Designing a nanobody against a DUF3509 domain-containing protein

The target is a small DUF3509 domain-containing protein from Gammaproteobacteria.

Target sequence: MSVDLKKIAAAFPEFQLSSKSRHDGALLLQLQAADGRYVARTIPSPQLSAPPETEWLIRSIRRELAVPGMEMAMAAR

The binder is a nanobody, a single antibody domain.

Starting binder sequence: DVQLVESGGGLVQPGGSLRLSCAASGRTFSDDAMGWFRQAPGKAREFVVAIIGGTIILDAVSLEGRFTISRDNAKNTVYLQINSLRPEDTAVYYCASTENGNLDLLVRPGGYDYWGQGTLVTVSS

Predicted structure:
């Protein structure tokens, strides 16, 4: 299975998804919330290698967003 | 059903620029992936660029960012801006669409459900 952008968008409805392309073909996926929260992930080009699974990527992003000290970390508790 | 019609092809000089259009009919494409492919004589159809939603752009590794895709949902049309044209860019350019959001499929012709007839771009040396 590979990255499904529609599933990622649905998992983070308060974030706006955008991307930047790197010279090596990797996709820098960016998630930006209106409250200033920001998360980014580099996804290998699907032309060059298998990308990570969508659910693994969602869990990885949620772990980063769960950093203690802010209310957005509530789901980790 | 969806129909896709490319236009804007023609003869251009090296270093020039060209904008291709792909007009879609049959339904609204605001959430679909739209892609551009090209096929030079004697070669396989090659991925160029795709736009998913309004903000995610997937570029082909080999094309060095010379190809820019944009979408006008009010006109149900996507555009391909080709800059710094080179003789190796000579090809028939195809527009394609799919409801699929999966990145592996979006870089392959087999990942797209609907195709246009193509528009020929010739870059004279």
């Amino acid at each position: 299975m590979s990255v499904d952008l529609k599933k990622i968008a649905a998992a983070f409805p308060e974030f706006q998804l955008s991307s930047k392309s790197r010279h090596d073909g990797a996709l820098l996926l960016q998630l930006q919330a209106a409250d200033g929260r920001y998360v980014a992930r580099t996804i290998p080009s699907p032309q060059l290698s298998a990308p990570p699974e969508t659910e693994w990527l969602i869990r990885s992003i949620r772990r980063e967003l769960a950093v203690p000290g802010m209310e957005m970390a509530m789901a980790a508790r | 059903d969806v129909q896709l019609v490319e236009s804007g092809g023609g003869l251009v000089q090296p270093g020039g620029s060209l904008r291709l259009s792909c007009a879609a009919s049959g339904r609204t494409f605001s959430d679909d992936a739209m892609g551009w492919f090209r096929q030079a004589p004697g070669k396989a159809r090659e991925f160029v660029v795709a736009i998913i939603g309004g903000t995610i752009i997937l570029d082909a590794v080999s094309l060095e960012g010379r190809f820019t895709i944009s979408r006008d949902n009010a006109k149900n049309t996507v555009y391909l801006q080709i800059n710094s044209l080179r003789p190796e860019d000579t090809a028939v350019y195809y527009c394609a669409s799919t409801e699929n959001g999966n990145l592996d499929l979006l870089v392959r012709p087999g990942g797209y459900d609907y195709w246009g007839q193509g528009t020929l771009v010739t870059v004279s040396s």

The site includes the target's N-terminal stretch from Ser2 to Lys6, a strand from Leu17 to Ser21, and a patch around Pro46. At the start, the binder's CDR2 loop meets the strand and its CDR3 loop meets the N-terminus. Numbering is sequential along each chain and follows no antibody scheme. All structures and binding outcomes here are computed, not measured. Each trial changes binder residues in the working design, the best one so far.

Problem 1. With threonine in place of Ile52 and glutamate in place of Asp104, is the binder predicted to bind less well than the working design?

Solution. Yes, less well. Ile52 in CDR2 rests against target Leu5, and Asp104 in CDR3 hydrogen-bonds to target Ser2. Threonine offers less nonpolar surface and glutamate may overreach, but the variant has no reliable pose to confirm either idea.

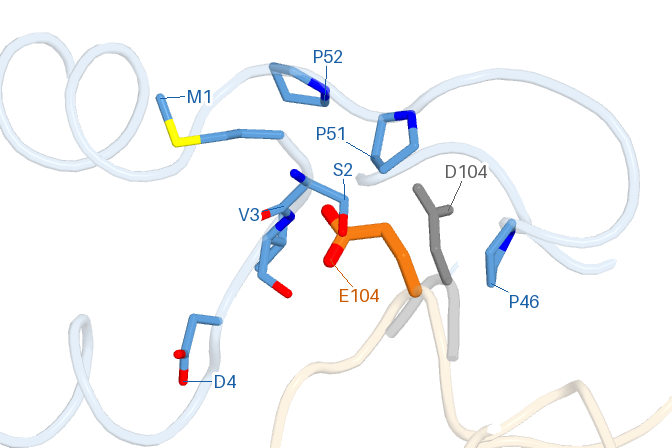
Glutamate in place of Asp104 is overlaid on the earlier pose near target Ser2 and Val3, with the old side chain gray, the new one orange and target residues blue. The close-ups each come from a single predicted structure, whose polar contacts are dashed; the text follows the consensus of the predictions, so the two can differ.

Problem 2. Say whether threonine in place of Ile56 raises predicted binding.

Solution. It doesn't; it lowers it. Ile56 in CDR2 nestles among target Leu5, Leu17, Ser18 and Ser19. The variant's placement is uncertain, but a smaller, polar side chain probably suits the two leucines poorly.

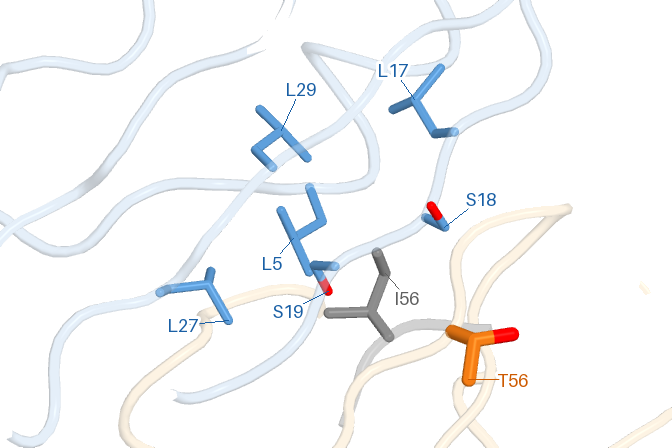
Threonine in place of Ile56 is shown with target Leu5 and Leu17.

Problem 3. Given glycine in place of Ile57 and aspartate in place of Val107, would the binder be expected to lose grip?

Solution. Yes, its modelled grip loosens. Ile57 hydrogen-bonds through its backbone to target Ser19, while Val107 in CDR3 leans on target Pro46 and Gln47. No clear pose emerges. Glycine may make CDR2 too flexible, or a charge may sit badly beside the proline.

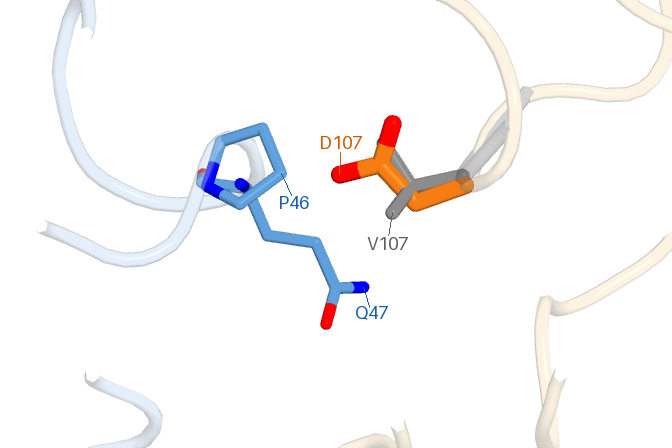
Aspartate in place of Val107 is overlaid on the earlier pose by target Pro46 and Gln47.

Problem 4. Do leucine in place of Ile56, valine in place of Asp59 and asparagine in place of Glu99 improve predicted binding, or are they a liability?

Solution. Together they are a liability. Valine cannot reproduce a side-chain hydrogen bond between Asp59 and target Ser21, and leucine reshapes the contact around target Leu17. Glu99 in CDR3 bonds to target Lys6 through its backbone, which asparagine could also do. With the new pose unresolved, no one change can be blamed.

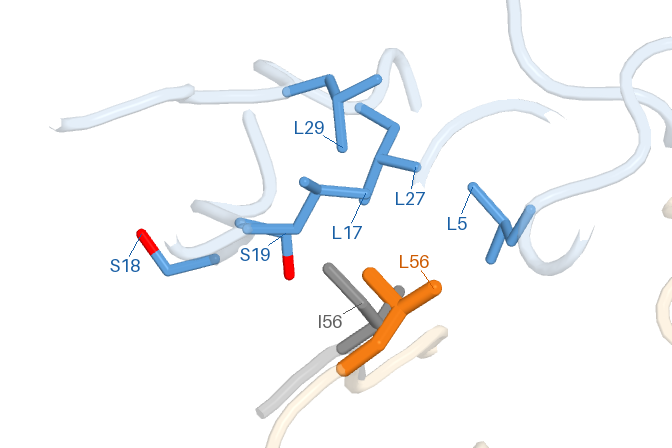
Leucine in place of Ile56 is overlaid on the earlier pose by target Leu5 and Leu17.

Problem 5. Do serine in place of Thr55 and leucine in place of Ile56 leave computed binding unchanged?

Solution. No, it goes down. Thr55 in CDR2 hydrogen-bonds to the backbone of target Leu17 and touches target Ser18. Serine keeps the hydroxyl, but both changes remove branching next to the backbone, which favors an extended chain. That may matter here, though the variant cannot be placed reliably.

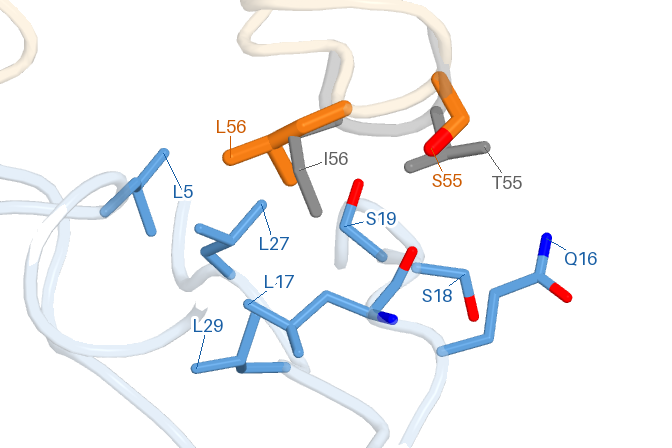
Serine in place of Thr55 and leucine in place of Ile56 are overlaid on the earlier pose along target Gln16 to Ser19.

Problem 6. Is weaker binding predicted with alanine in place of Ile56, threonine in place of Leu58 and glutamate in place of Asp59?

Solution. Yes, weaker. Ile56 covers the target's Leu5 and Leu17, Leu58 touches its Pro46, and Asp59 bonds to its Ser21. The pose becomes uncertain, plausibly because CDR2 sheds nonpolar bulk while its acidic side chain lengthens.

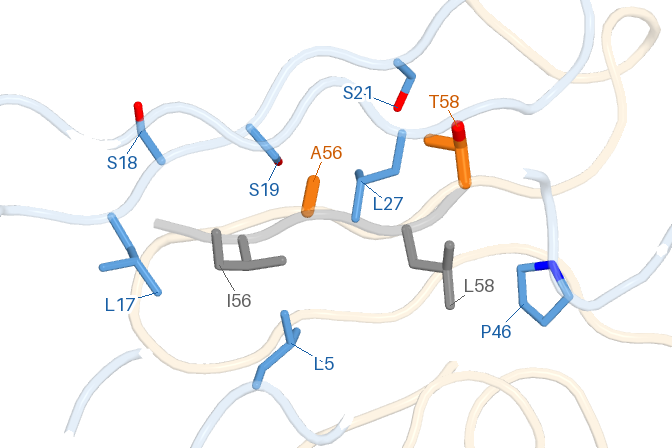
Alanine in place of Ile56 and threonine in place of Leu58 are overlaid on the earlier pose with target Leu5, Leu17 and Pro46.

Problem 7. Say whether leucine in place of Ile52, isoleucine in place of Gly101 and tyrosine in place of Asp104 raise predicted binding.

Solution. They don't; they lower it. Ile52 touches target Leu5, Gly101 in CDR3 pairs backbones with that same leucine, and Asp104 bonds to target Ser2. The variant yields no dependable structure, and the old contacts do not reveal which change hurts.

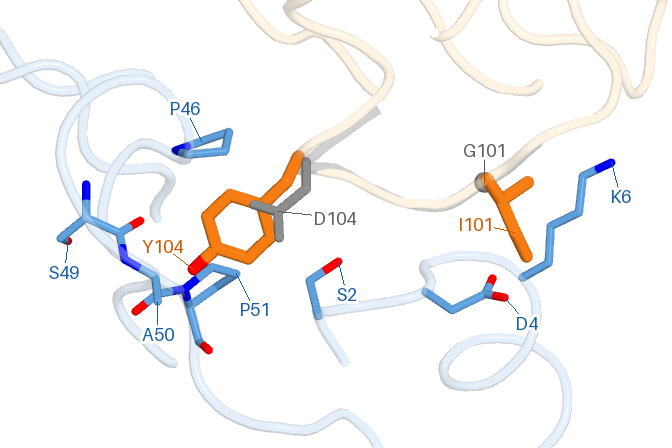
Isoleucine in place of Gly101 and tyrosine in place of Asp104 are overlaid on the earlier pose near target Ser2, Lys6 and Pro46.

Problem 8. With valine in place of Ile56, would the binder's modelled grip loosen?

Solution. Yes, it loosens. Valine stays nonpolar and branched but is one carbon smaller. Although its pose is unsettled, this result and the threonine one suggest that the space by target Leu5 and Leu17 needs isoleucine's full reach.

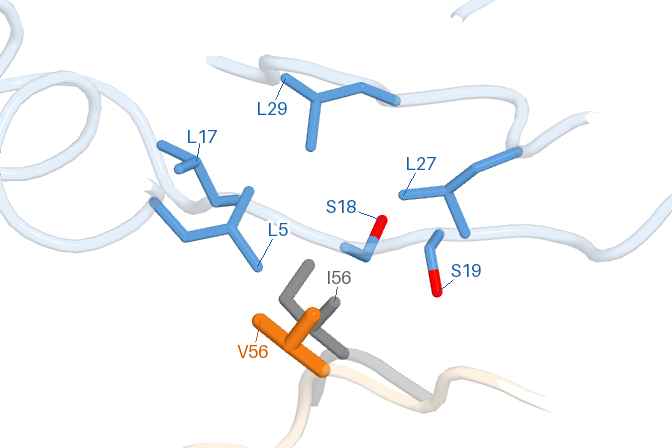
Valine in place of Ile56 is overlaid on the earlier pose by target Leu5 and Leu17.

Problem 9. Are serine in place of Asp59 and aspartate in place of Glu99 predicted to be an improvement or a liability?

Solution. An improvement, and both enter the working design. The pose shifts. Where Asp59 bonded to target Ser21, Ser59 pairs its backbone with those of target Ser19 and Ser21. Asp99 keeps the backbone bond to target Lys6. Nearby, Ile57 now pairs backbones with target Ser19, Leu58 settles against that serine, and Thr55 trades its bond to target Leu17 for one to target Gln16. Better strand pairing likely explains the gain, though neither change is isolated.

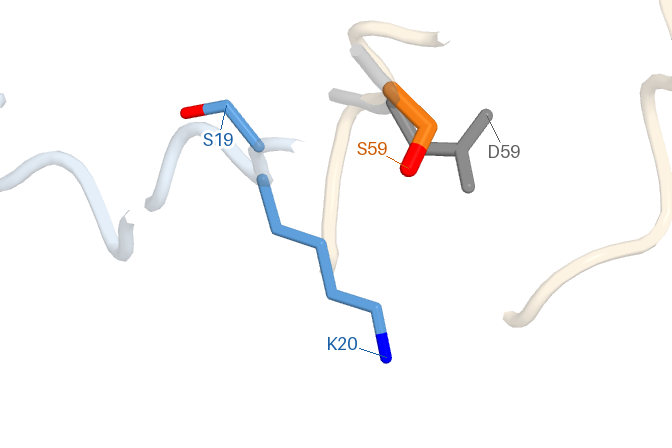
Serine in place of Asp59 is shown by target Ser19 and Lys20, with the old binder overlaid on the new pose.

Problem 10. Does leucine in place of Ser59 leave predicted binding unchanged?

Solution. No, it falls sharply. Ser59 holds target Ser19 and Ser21 through its backbone, so the side chain might seem free to vary. Yet the leucine variant finds no convincing pose, perhaps because a bulky nonpolar group disturbs the pairing on this polar stretch.

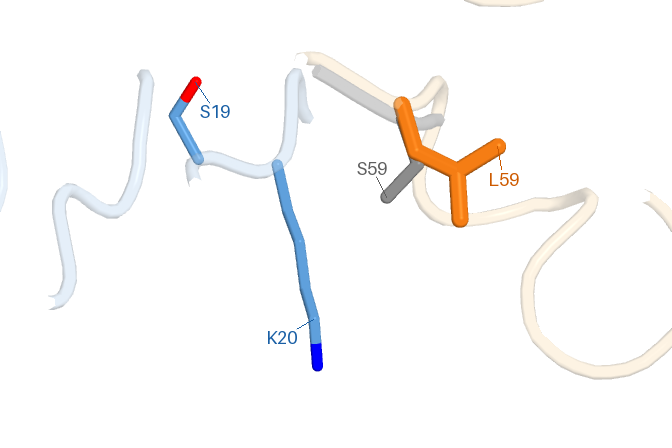
Leucine in place of Ser59 is shown by target Ser19 and Lys20.

Problem 11. With alanine in place of Thr55, serine in place of Ile57 and phenylalanine in place of Asn102, is the binder expected to bind less well?

Solution. Yes, less well. Thr55 and Ile57 use their backbones to bond to target Gln16 and Ser19, and Asn102 in CDR3 now lies against target Ser2. The new pose is doubtful. Losing branched residues may relax the CDR2 strand, or the aromatic ring may crowd the target's N-terminus.

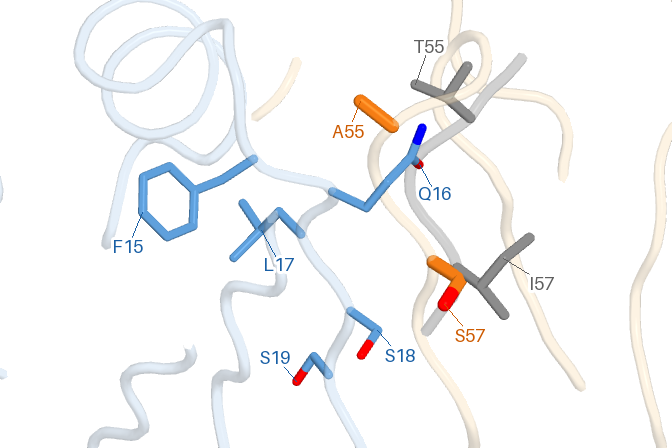
Alanine in place of Thr55 and serine in place of Ile57 are shown along target Gln16 to Ser19.

Problem 12. Say whether asparagine in place of Leu58 raises computed binding.

Solution. It doesn't; it lowers it greatly. Leu58 lies against target Ser19, amid the paired backbones. Asparagine is similar in size but polar and less suited to strands, which may be why no trustworthy pose results.

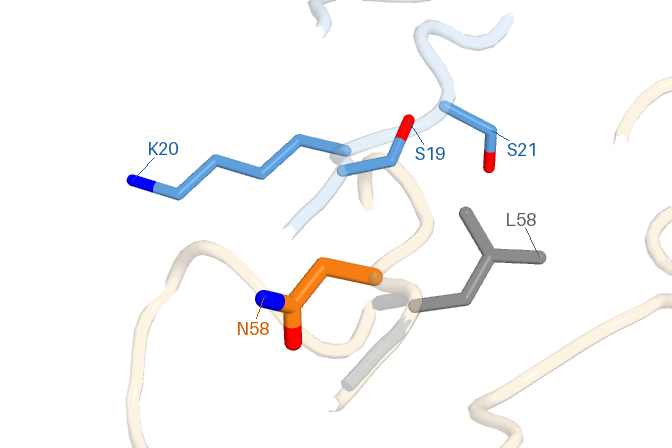
Asparagine in place of Leu58 is overlaid on the earlier pose by target Ser19, Lys20 and Ser21.

Problem 13. Would aspartate in place of Ser59, tryptophan in place of Gly101 and alanine in place of Arg108 be expected to loosen the binder's grip?

Solution. No, the predicted grip tightens greatly, and all three are carried forward. The restored Asp59 keeps serine's backbone pairing and adds a salt bridge to target Lys20. Trp101 keeps glycine's backbone bond to target Leu5 and lays its ring against that leucine and target Lys6. Position 108 in CDR3 has no lasting target contact before or after.

Elsewhere, Leu103 reaches target Ser19 and Asp104 bonds to the backbone of target Val3, while Asp31, Ile52 and Asp99 let go of target Lys6. The salt bridge and the ring's added surface are plausible causes, but the credit belongs to the set.

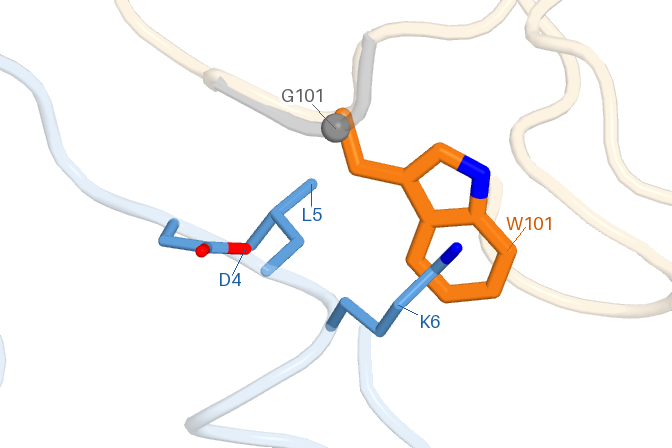
Tryptophan in place of Gly101 is shown with target Asp4, Leu5 and Lys6.

Problem 14. Does alanine in place of Asn102 improve predicted binding, or is it a liability?

Solution. It improves binding in the model and joins the working design. Asn102 rested against target Ser2, whereas alanine only grazes target Ser2 and Val3. The contacts do not explain the gain, though a small side chain might let CDR3 settle more easily.

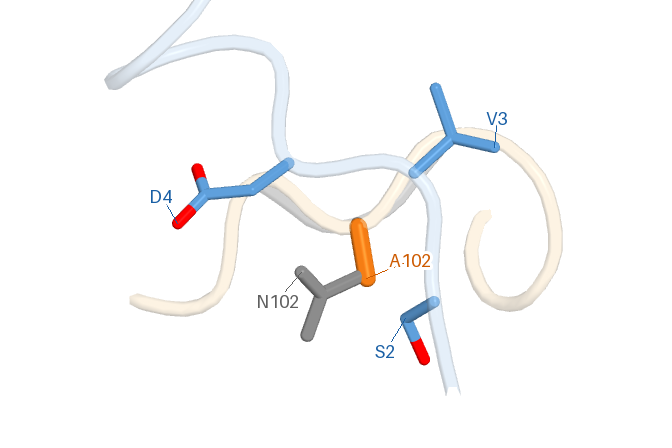
Alanine in place of Asn102 is shown with target Ser2, Val3 and Asp4.

Problem 15. Do asparagine in place of Ile57, phenylalanine in place of Leu58 and glycine in place of Asp104 leave modelled binding unchanged?

Solution. No, it drops steeply. Ile57 and Leu58 hold the target strand at Ser19 and Lys20, while Asp104 touches target Ser2 and Pro51 and bonds to target Val3. The variant cannot be positioned with confidence, perhaps because both loops are disturbed at once.

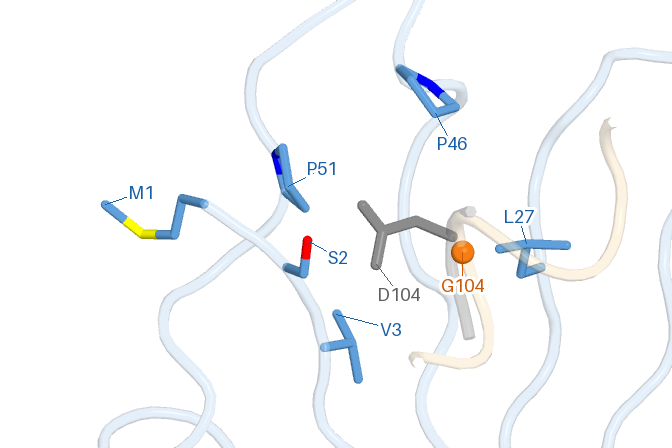
Glycine in place of Asp104 is overlaid on the earlier pose near target Ser2, Val3 and Pro51.

Problem 16. Is a variant with aspartate in place of Thr55 and leucine in place of Ile56 predicted to bind less well?

Solution. Yes, far less well. Asp55 keeps the backbone bond to target Gln16, but threonine's side-chain bond gives way to simple contact. Ile56 touched target Leu17; leucine also reaches target Leu5 and Ser18, while Ile52 loses target Leu5. Leucine may be displacing Ile52, so a wider spread of contacts need not mean a better fit.

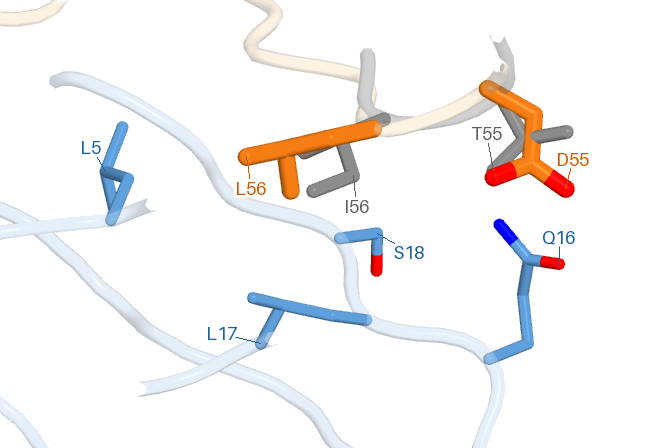
Aspartate in place of Thr55 and leucine in place of Ile56 are shown with target Leu5, Gln16 and Leu17.

Problem 17. Say whether threonine in place of Ile56, serine in place of Trp101 and glycine in place of Asp104 raise predicted binding.

Solution. They don't; they lower it by a wide margin, leaving the pose unclear. Each shrinks a contacting side chain: Ile56 at target Leu17, Trp101 at target Leu5 and Lys6, and Asp104 at target Ser2 and Val3. The combined loss of surface is the likely cause.

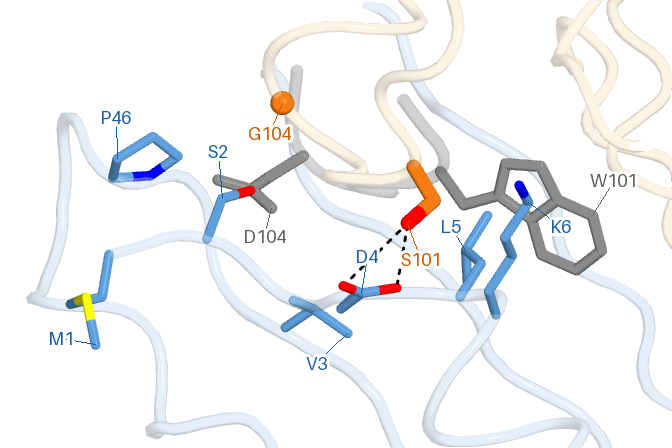
Serine in place of Trp101 and glycine in place of Asp104 are shown along target Ser2 to Lys6.

Problem 18. With isoleucine in place of Leu58 and asparagine in place of Val107, would the binder be expected to lose grip?

Solution. Yes, its computed grip loosens greatly. Val107 only brushed target Ser21 and Leu27, and asparagine bonds to the first and presses against the second. However, Ile58 keeps only target Ser19, giving up leucine's contact with target Lys20. Thr55 also loses its side-chain bond to target Gln16, and Leu103 leaves target Ser19. These losses appear to outweigh the new hydrogen bond.

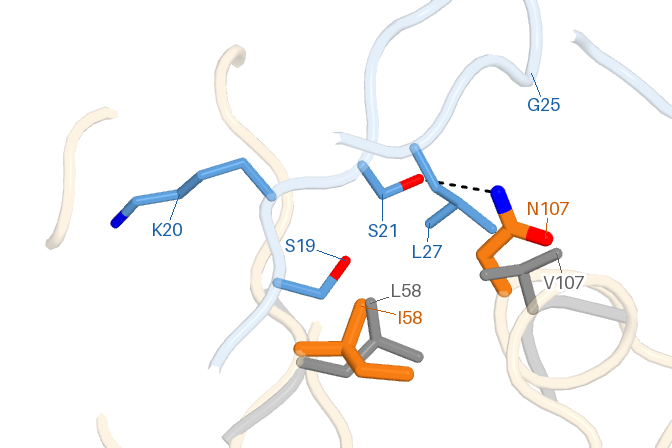
Isoleucine in place of Leu58 and asparagine in place of Val107 are shown with target Ser19, Lys20, Ser21 and Leu27.

Problem 19. Do leucine in place of Ile56 and glycine in place of Asp59 improve predicted binding, or are they a liability?

Solution. They are a severe liability. Leucine alters the shape facing target Leu17, while glycine removes the salt bridge to target Lys20 and may slacken the pairing with target Ser19 and Ser21. No firm pose is available to separate these effects.

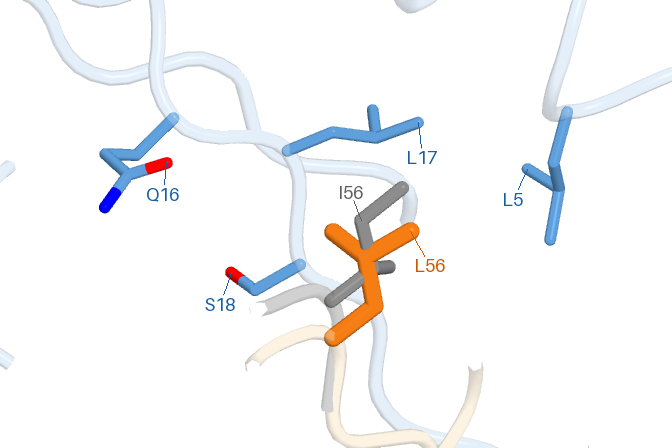
Leucine in place of Ile56 is shown with target Leu5, Leu17 and Ser18.

The best design overall comes from trial 14. It is predicted to bind far better than the start, with a confidently modelled interface. It differs from the start by Asp99, Trp101, Ala102 and Ala108, while position 59 has returned to aspartate.

Final binder sequence: DVQLVESGGGLVQPGGSLRLSCAASGRTFSDDAMGWFRQAPGKAREFVVAIIGGTIILDAVSLEGRFTISRDNAKNTVYLQINSLRPEDTAVYYCASTDNWALDLLVAPGGYDYWGQGTLVTVSS

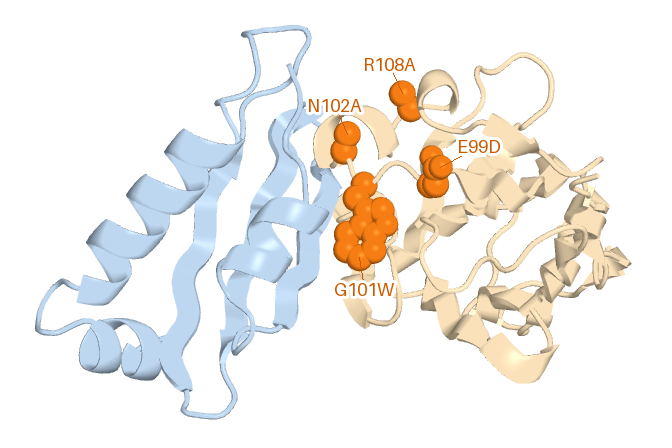
The whole final complex shows the target in pale blue, the binder in pale orange and the side chains that differ from the start as orange spheres.

The predictions favor a binder that pairs backbones with two stretches of this target. Along the target strand, Ile57, Asp59 and framework Val61 pair with the target's Ser19 and Ser21. The preferred side chains are threonine at 55 to bond with target Gln16, isoleucine at 56 against target Leu17, leucine at 58 over target Ser19 and Lys20, and a short polar residue at 59, with aspartate able to bridge to that lysine.

At the target's N-terminus, binder Trp101 and Leu103 pair with Leu5 and Val3 and, with binder Ile52, supply nonpolar cover for target Leu5. The models favor alanine at 102 and keep aspartate at 104 to bond with the backbone of target Val3. They argue against shrinking Ile56, putting polar asparagine at 58, or placing bulky leucine at 59. Even leucine at 56 and isoleucine at 58 appear only in variants predicted to be weaker, although always alongside other changes.